Editing a minibinder against a MarR family transcriptional regulator

Target, a MarR family transcriptional regulator from Pseudomonadota: MSRVKSSPLIQLVDEVSRLQGRFTSLFEPVQSYSGLKRMGDLVLNAVYEADSPPTVPQIGRSLGHPRQVIQRVVNELAADGLLERLPNPDHKRAPLLGVTDRGRALKETTDDVALDIANTFLQYAADAEECTRLARELRELRRALEAFARETQEADEA

Starting minibinder, 65 residues: SLEDTDEPLTWSEIMIVVKEEAAKQGVEDKYPVIFKVLNVVFDNGGKFTYAQVIEATRKVIAELQ

This is the structural model for those sequences.
């Protein structure tokens, strides 16, 4: 085993990357029938799930993607009639984003397909309690990585 | 009931009608039907009655076979 693969964190990163590939394959019918690319689905979901209409920079921070990437995806979703731009009284140059009726219908339809796929997999091959536990543990690690990145960024800039 | 109204259906009601009609027609994979009917509804102004949704659903099912 190489020195790199003996690191527990690097082993975990390798498995997460492989797992991501398998989840993409498992849920491929969602994208095949909806016509949305992965980033389109993620951005539409981020606006749909938000407690209040978000801005592009807020979505970028939430998803961990550059603002320029998010802006391009938002423009495409708006051109397809799935998102709309709303006035932002706090920042006139940063519009708020809302989901249109068509976008909501598409999101809810894709959710139905995704749930059908997930429930089928859980009946076949997985323990729902274990999925919940793993999701919680991965969330804790993600938050630790976010805190580390924030402190490293602040130290470099100070 | 939804079949007793001449008024346009809400999107939630459309989804119910499409799912039920696909099931009645014996369609095993209903999700392509649902997504195609979605596009028909929005390409045609977004206001469909029960009868219009049924007709669109049956047309889509026929096209997929």
């Amino acid at each position: 085993m190489s020195r790199v693969k003996s690191s527990p964190l690097i082993q975990l990163v390798d498995e997460v990357s492989r797992l991501q590939g398998r989840f993409t394959s498992l849920f491929e019918p969602v994208q095949s029938y909806s016509g949305l690319k992965r980033m389109g689905d993620l951005v539409l979901n981020a606006v749909y799930e938000a407690d209040s209409p978000p801005t592009v920079p807020q979505i970028g921070r939430s998803l961990g993607h550059p603002r320029q990437v998010i802006q391009r995806v938002v423009n495409e979703l708006a051109a397809d009639g799935l998102l709309e731009r709303l006035p932002n009284p706090d920042h006139k140059r940063a519009p708020l984003l809302g989901v249109t009726d068509r976008g909501r219908a598409l999101k809810e339809t894709t959710d139905d397909v995704a749930l059908d796929i997930a429930n089928t997999f859980l009946q076949y091959a997985a323990d729902a309690e274990e999925c919940t536990r793993l999701a919680r543990e991965l969330r804790e690690l993600r938050r630790a990585l976010e805190a580390f990145a924030r402190e490293t960024q602040e130290a470099d800039e100070a | 009931s939804l079949e007793d109204t001449d008024e346009p259906l809400t999107w939630s009601e459309i989804m119910i009608v499409v799912k039920e009609e696909a099931a009645k027609q014996g369609v095993e994979d209903k999700y392509p039907v649902i997504f195609k009917v979605l596009n028909v509804v929005f390409d045609n102004g977004g206001k469909f009655t029960y009868a219009q949704v049924i007709e669109a659903t049956r047309k889509v099912i026929a096209e997929l076979q």

The site lay on helices of the target. Pro29, Tyr33 and Ser34 formed one part, and the stretch from Asp101 to Ile117 formed the other, mixing uncharged side chains with charged ones such as Arg102, Glu108, Asp112 and Asp116. Every structure and binding outcome described here was computed, and none was measured.

Each step was compared with the parent, meaning the best design up to that point. The first parent was the starting design, which could not be placed on the target with confidence.

Step 1 was F35L, in the binder's second helix, and the predicted call was worse. Leucine kept the position hydrophobic but gave up the aromatic ring. Neither design had a reliable placement, so there were no contacts to explain the difference. The starting design remained the parent.

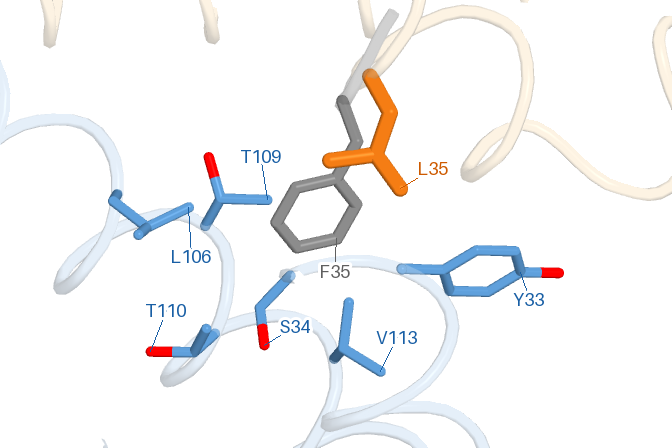
F35L with target Tyr33, Ser34, Leu106, Thr109, Thr110 and Val113, showing the old side chain in gray, the new one in orange and the target residues in blue. In every panel, a dashed line is a polar contact in that particular model; the text counts only contacts that most of the models share.

Step 2 combined L38V and F42L, both in the second helix. Predicted engagement of the target intensified greatly. The binder now took a defined position, with its Val38 against target Thr109 and its Leu42 against target Arg102 and Ala105. Both edits trimmed a hydrophobic side chain, which may have let the helix lie closer to the target, though neither could be credited alone. The double variant became the parent.

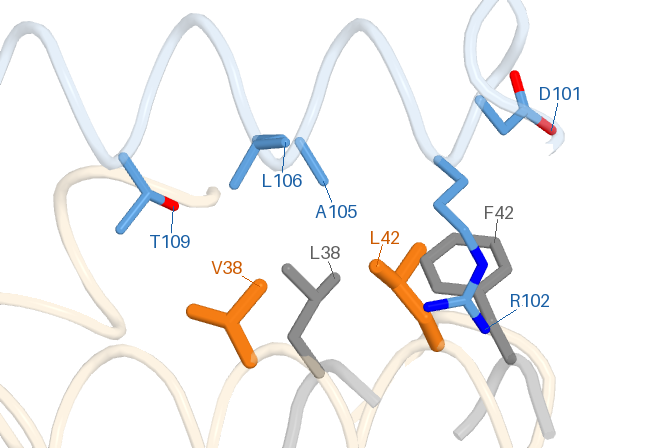
L38V and F42L with target Asp101, Arg102, Ala105, Leu106 and Thr109.

Step 3 paired F35Y with L42Y. In silico, affinity declined steeply relative to the parent. Binder Phe35 had nestled among target Tyr33, Ser34, Leu106, Thr109, Thr110 and Val113, whereas the variant had no dependable placement. Burying a hydroxyl at position 35 or restoring a bulky ring at 42 could each have been responsible. Both edits were dropped.

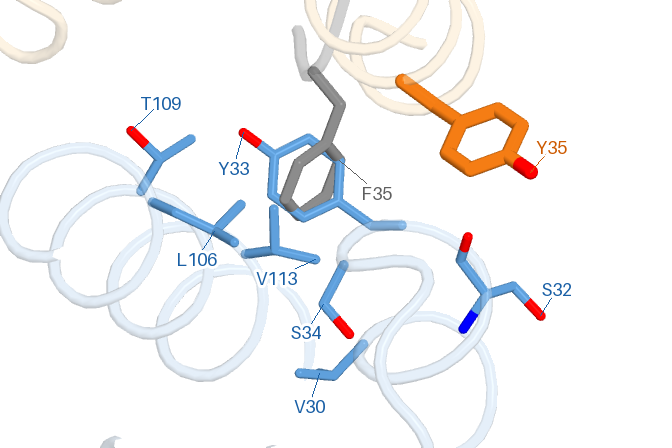
F35Y near target Tyr33, Ser34, Leu106, Thr109 and Val113.

Step 4 was V38W, and what it did to this binder was sharply lower its predicted affinity. The parent's Val38 had rested on target Thr109, but with tryptophan no convincing complex emerged. The large indole probably did not fit between the helices. Valine stayed.

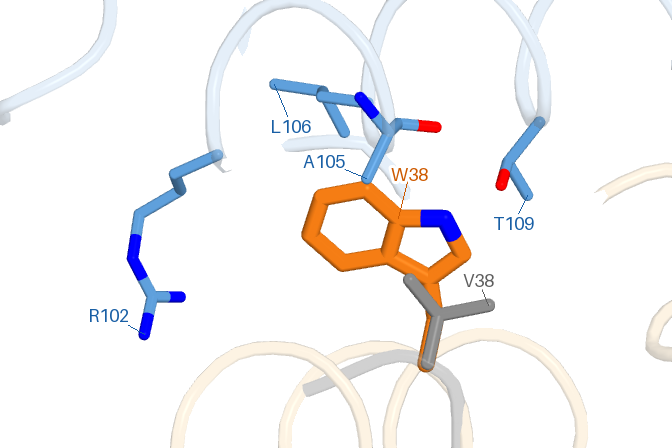
V38W laid onto the parent's pose, with target Arg102, Ala105, Leu106 and Thr109.

Step 5 introduced F35V. As a variant of the parent, it was predicted to be a much weaker binder. The binder's phenyl ring had reached from target Tyr33 across to Thr109 and Val113, and without it the binding position became uncertain. Valine was probably too short to bridge the two parts of the site, and the edit was discarded.

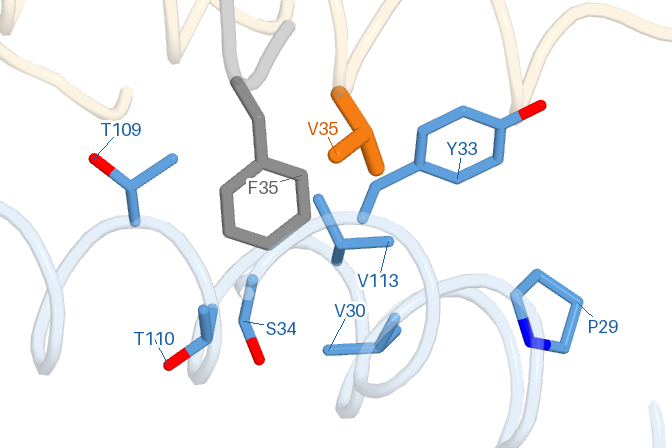
F35V near target Tyr33, Ser34, Thr109, Thr110 and Val113.

Step 6, F35I: a far worse binder by prediction. Isoleucine offered one more carbon than valine, yet the broad contacts of binder Phe35 again gave way to an unresolved placement. Together with the leucine and valine results, this suggested that hydrophobicity alone was insufficient and that the ring's size or flatness mattered. The parent was unchanged.

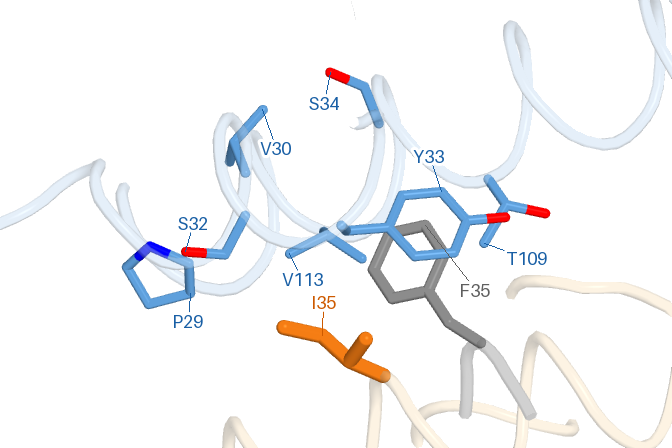
F35I near target Pro29, Tyr33, Ser34, Thr109 and Val113.

Step 7 was V38E, and the computed call was far worse. Where binder Val38 had met target Thr109, the variant gave no trustworthy contacts. A carboxylate is costly to remove from water, and this spot probably offered little in return. The edit was not kept.

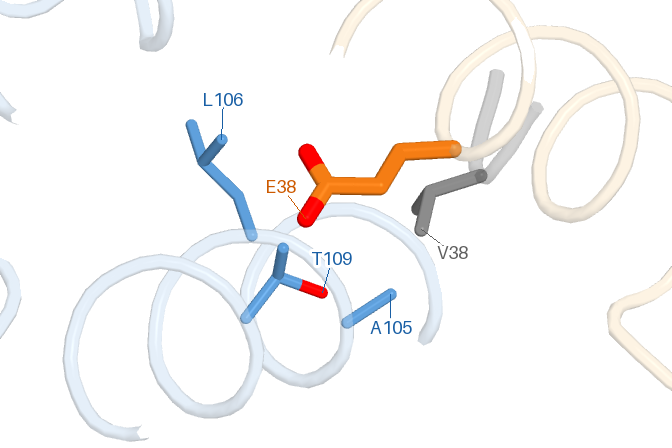
V38E laid onto the parent's pose, with target Ala105, Leu106 and Thr109.

Step 8 made D29S, in the loop before the binder's second helix. Modelled engagement of the target waned severely. Binder Asp29 had hydrogen-bonded to target Tyr33, while serine, perhaps too short, held no lasting contact. The first helix changed too: binder Trp11 left target Glu108, and binder Ser12 lost its hydrogen bond to target Asp112. Binder Lys19 traded packing against target Asp116 for a salt bridge to Asp112, and binder Met15 picked up target Thr109. These gains apparently did not compensate, and the parent stood.

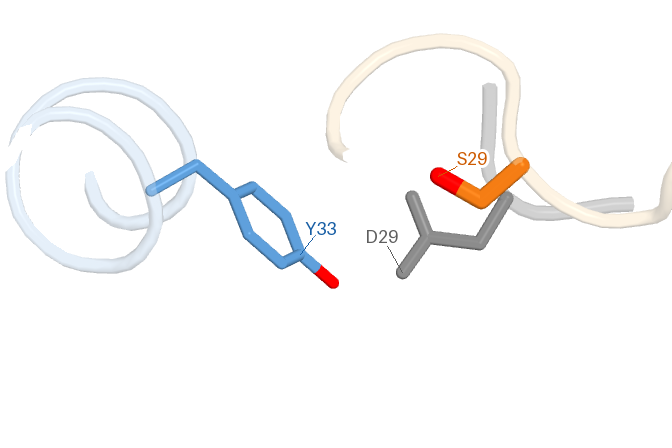
D29S beside target Tyr33.

Step 9 was D43G, in the second helix. The variant's in silico affinity fell far below the parent's. Binder Asp43 had formed a salt bridge with target Arg102, and the glycine variant could not be positioned reliably. Glycine both removes the charge and tends to weaken helices, so either effect could have contributed. Aspartate was retained.

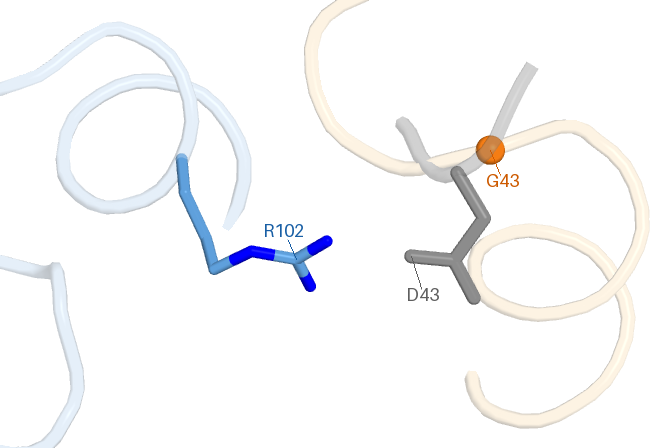
D43G laid onto the parent's pose, with target Arg102.

Step 10 put M15F into the first helix, and its effect was a large rise in predicted affinity. Binder Met15 had touched only target Asp112, whereas Phe15 lay across Asp112, Val113 and Asp116. The rigid ring plausibly covered the valine and the carbon portions of the aspartates better than a flexible methionine could. Elsewhere, binder Trp11 gained target Arg104, while binder Phe35 lost target Ser34 and Leu106. M15F was carried forward.

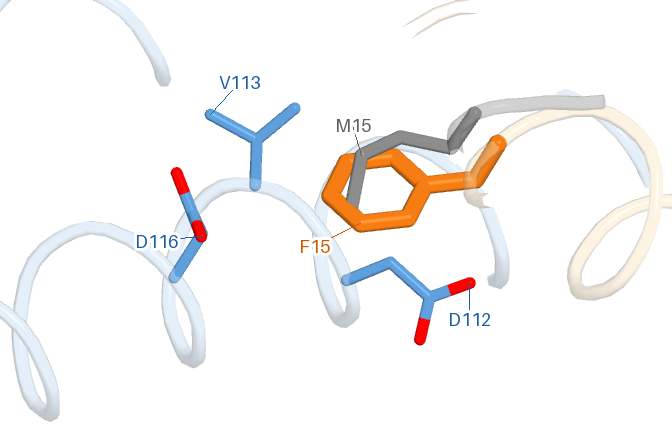
M15F with target Asp112, Val113 and Asp116.

Step 11 applied V38R. As a variant of the new parent, it was expected to bind much more weakly. Binder Arg38 reached target Ala105 and Leu106 as well as Thr109, valine's only partner, while binder Trp11 lost target Glu108. Touching more of the target did not help, probably because a long, charged side chain was crowded into a mostly nonpolar spot. Valine was kept.

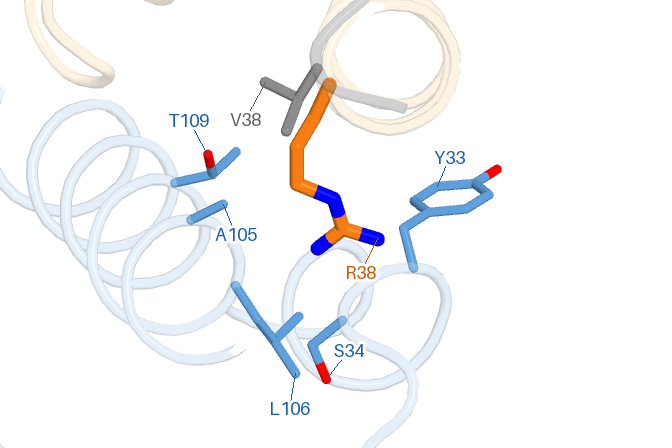
V38R with target Tyr33, Ser34, Ala105, Leu106 and Thr109.

Step 12, S12I with L42H: a much poorer predicted binder. In the parent, binder Ser12 hydrogen-bonded to target Asp112, and binder Leu42 leaned on target Arg102 and Ala105. The variant found no well-defined position. Isoleucine removed a hydroxyl and histidine put a polar ring in place of a hydrocarbon, but their effects could not be separated. Neither went forward.

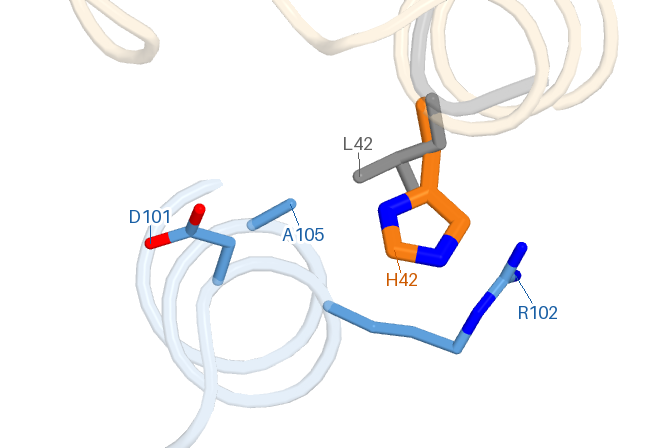
L42H laid onto the parent's pose, with target Asp101, Arg102 and Ala105.

Step 13 was K19W, in the first helix, and the predicted call was much worse. Tryptophan still lay against target Asp116 but could not make the lysine's salt bridge. Binder Lys30 also lost its bridge to that aspartate, and binder Trp11 lost target Arg104. This suggested that charge pairing with target Asp116 was worth more than extra bulk. Lysine stayed.

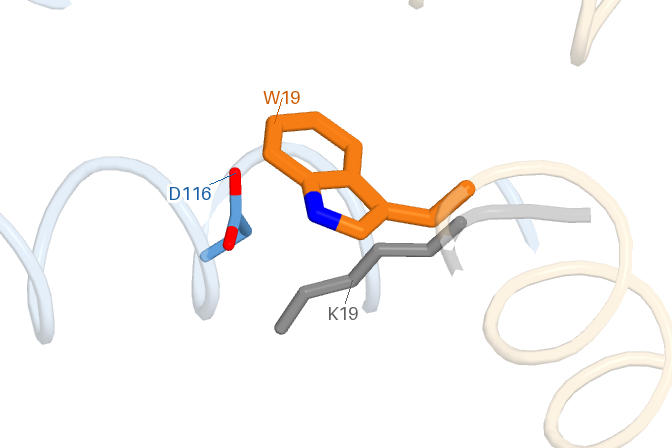
K19W beside target Asp116.

Step 14 made F35M. Computed engagement of the target waned greatly. In this parent, binder Phe35 contacted target Tyr33, Thr109 and Val113, and methionine left the arrangement of the complex in doubt. A flexible chain seemed no more able to replace the ring than the branched ones had been. The edit was set aside.

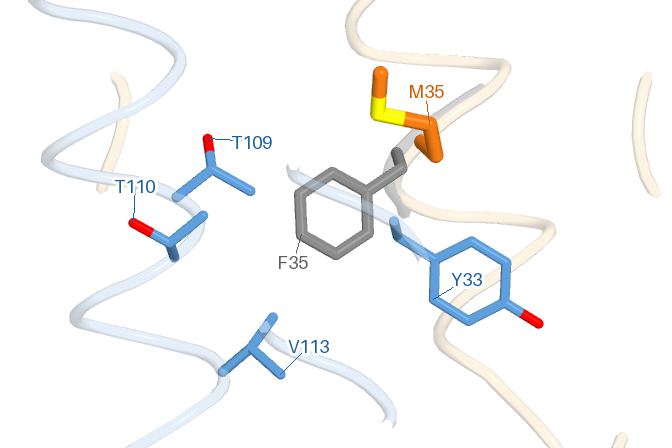
F35M laid onto the parent's pose, with target Tyr33, Thr109, Thr110 and Val113.

Step 15 was P32K, near the start of the second helix. In silico, affinity improved over the parent. Binder Pro32 had made no consistent contact, whereas Lys32 lay against target Tyr33. Binder Asp29 gained a hydrogen bond and packing with the same tyrosine, and binder Phe35 recovered target Ser34. Packing was lost between binder Trp11 and target Arg104, and between binder Lys19 and target Asp116. Lysine's long chain suits an aromatic face, although removing proline may also have eased the backbone. This variant became the parent.

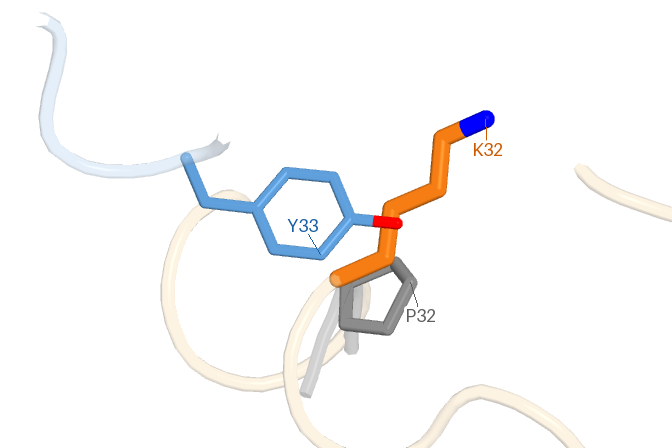
P32K beside target Tyr33.

Step 16 introduced F15D, which lowered the binder's modelled affinity drastically. Its Phe15 had covered target Asp112, Val113 and Asp116, and the aspartate variant had no credible placement. The edit removed the ring and brought a negative charge toward two others, so lost packing and repulsion were both likely. Phenylalanine remained.

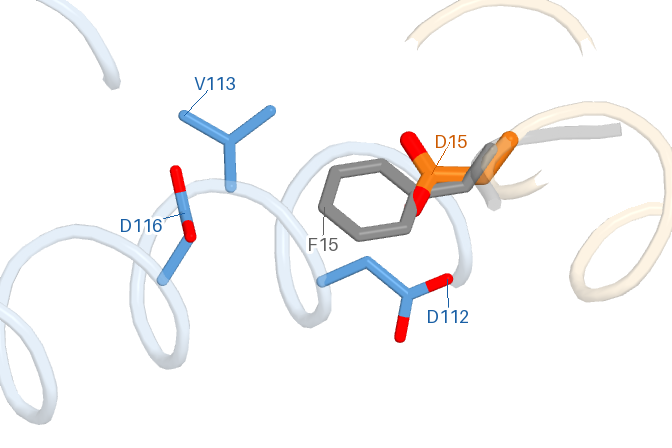
F15D with target Asp112, Val113 and Asp116.

Step 17 was L42R. This variant of the parent was predicted to be a far weaker binder. Binder Leu42 had sat against target Arg102 and Ala105, but the variant could not be located on the target with any certainty. The new arginine may have been too long, or repelled by the target's own. The edit was dropped.

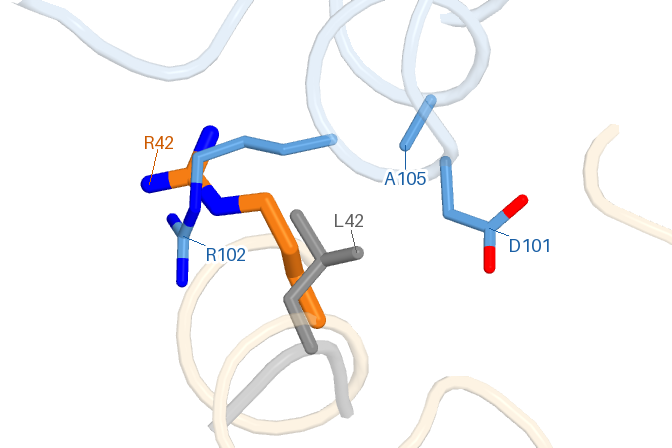
L42R laid onto the parent's pose, with target Asp101, Arg102 and Ala105.

Step 18, W11F: essentially no change in predicted binding. In the first helix, binder Trp11 had touched target Ala105 and Glu108, and Phe11 kept only Ala105. The smaller ring appeared sufficient, which implied that the glutamate contact added little. With no clear gain, the parent kept tryptophan.

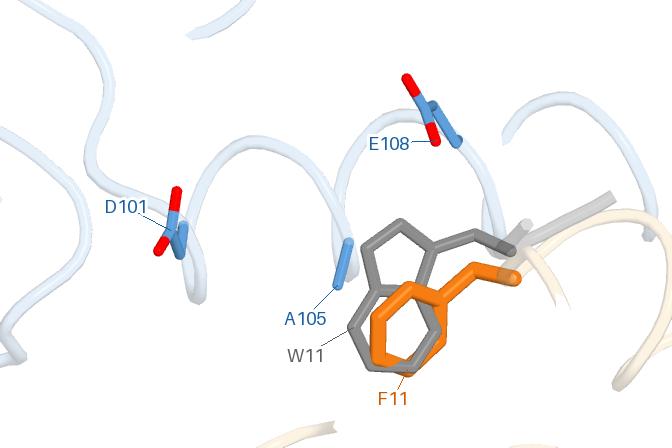
W11F with target Asp101, Ala105 and Glu108.

The best design overall was the one from step 15, carrying M15F, P32K, L38V and F42L. It was predicted to bind far better than the start, and its interface was modelled with confidence.

Final sequence: SLEDTDEPLTWSEIFIVVKEEAAKQGVEDKYKVIFKVVNVVLDNGGKFTYAQVIEATRKVIAELQ

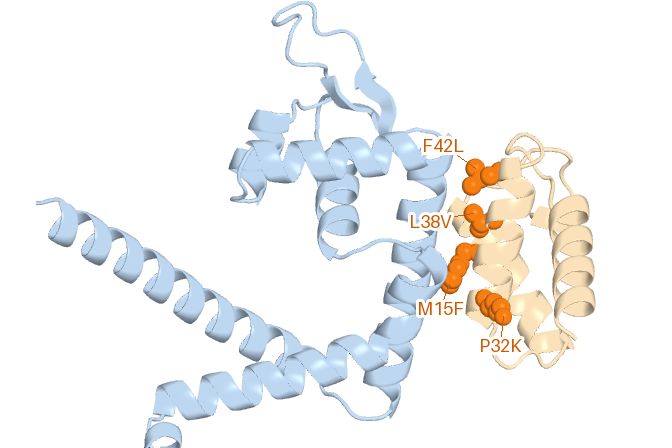
The whole final complex, with the target in pale blue, the binder in pale orange and the side chains that differ from the start as orange spheres.

For this target, the predictions favored a hydrophobic center built on two binder phenylalanines. Phe35 bridged target Tyr33 and Ser34 to Leu106, Thr109, Thr110 and Val113, while Phe15 covered target Asp112, Val113 and Asp116. Binder Tyr31 contacted target Pro29, Tyr33, Val113 and Ile117 and both touched and hydrogen-bonded to Asp116, but it was never edited, so its importance went untested. Toward target Thr109, Ala105 and Arg102, the preference was for modest hydrophobic side chains, valine at binder position 38 and leucine at 42. Position 11 accepted either tryptophan or phenylalanine.

Around that center, the predictions favored matched polar partners: binder Lys19 and Lys30 for target Asp116, binder Asp43 for target Arg102, and binder Asp29 and Lys32 for target Tyr33. Binder Ser12 added a hydrogen bond to target Asp112, though it was never changed alone, and binder Lys30 was not changed at all.

The predictions argued against aliphatic side chains or methionine at binder position 35, bulk or charge at 38, arginine at 42, and aspartate at 15, where it would face the target's own acids. They also disfavored giving up the salt bridges at binder positions 19 and 43 or the hydrogen-bonding aspartate at 29.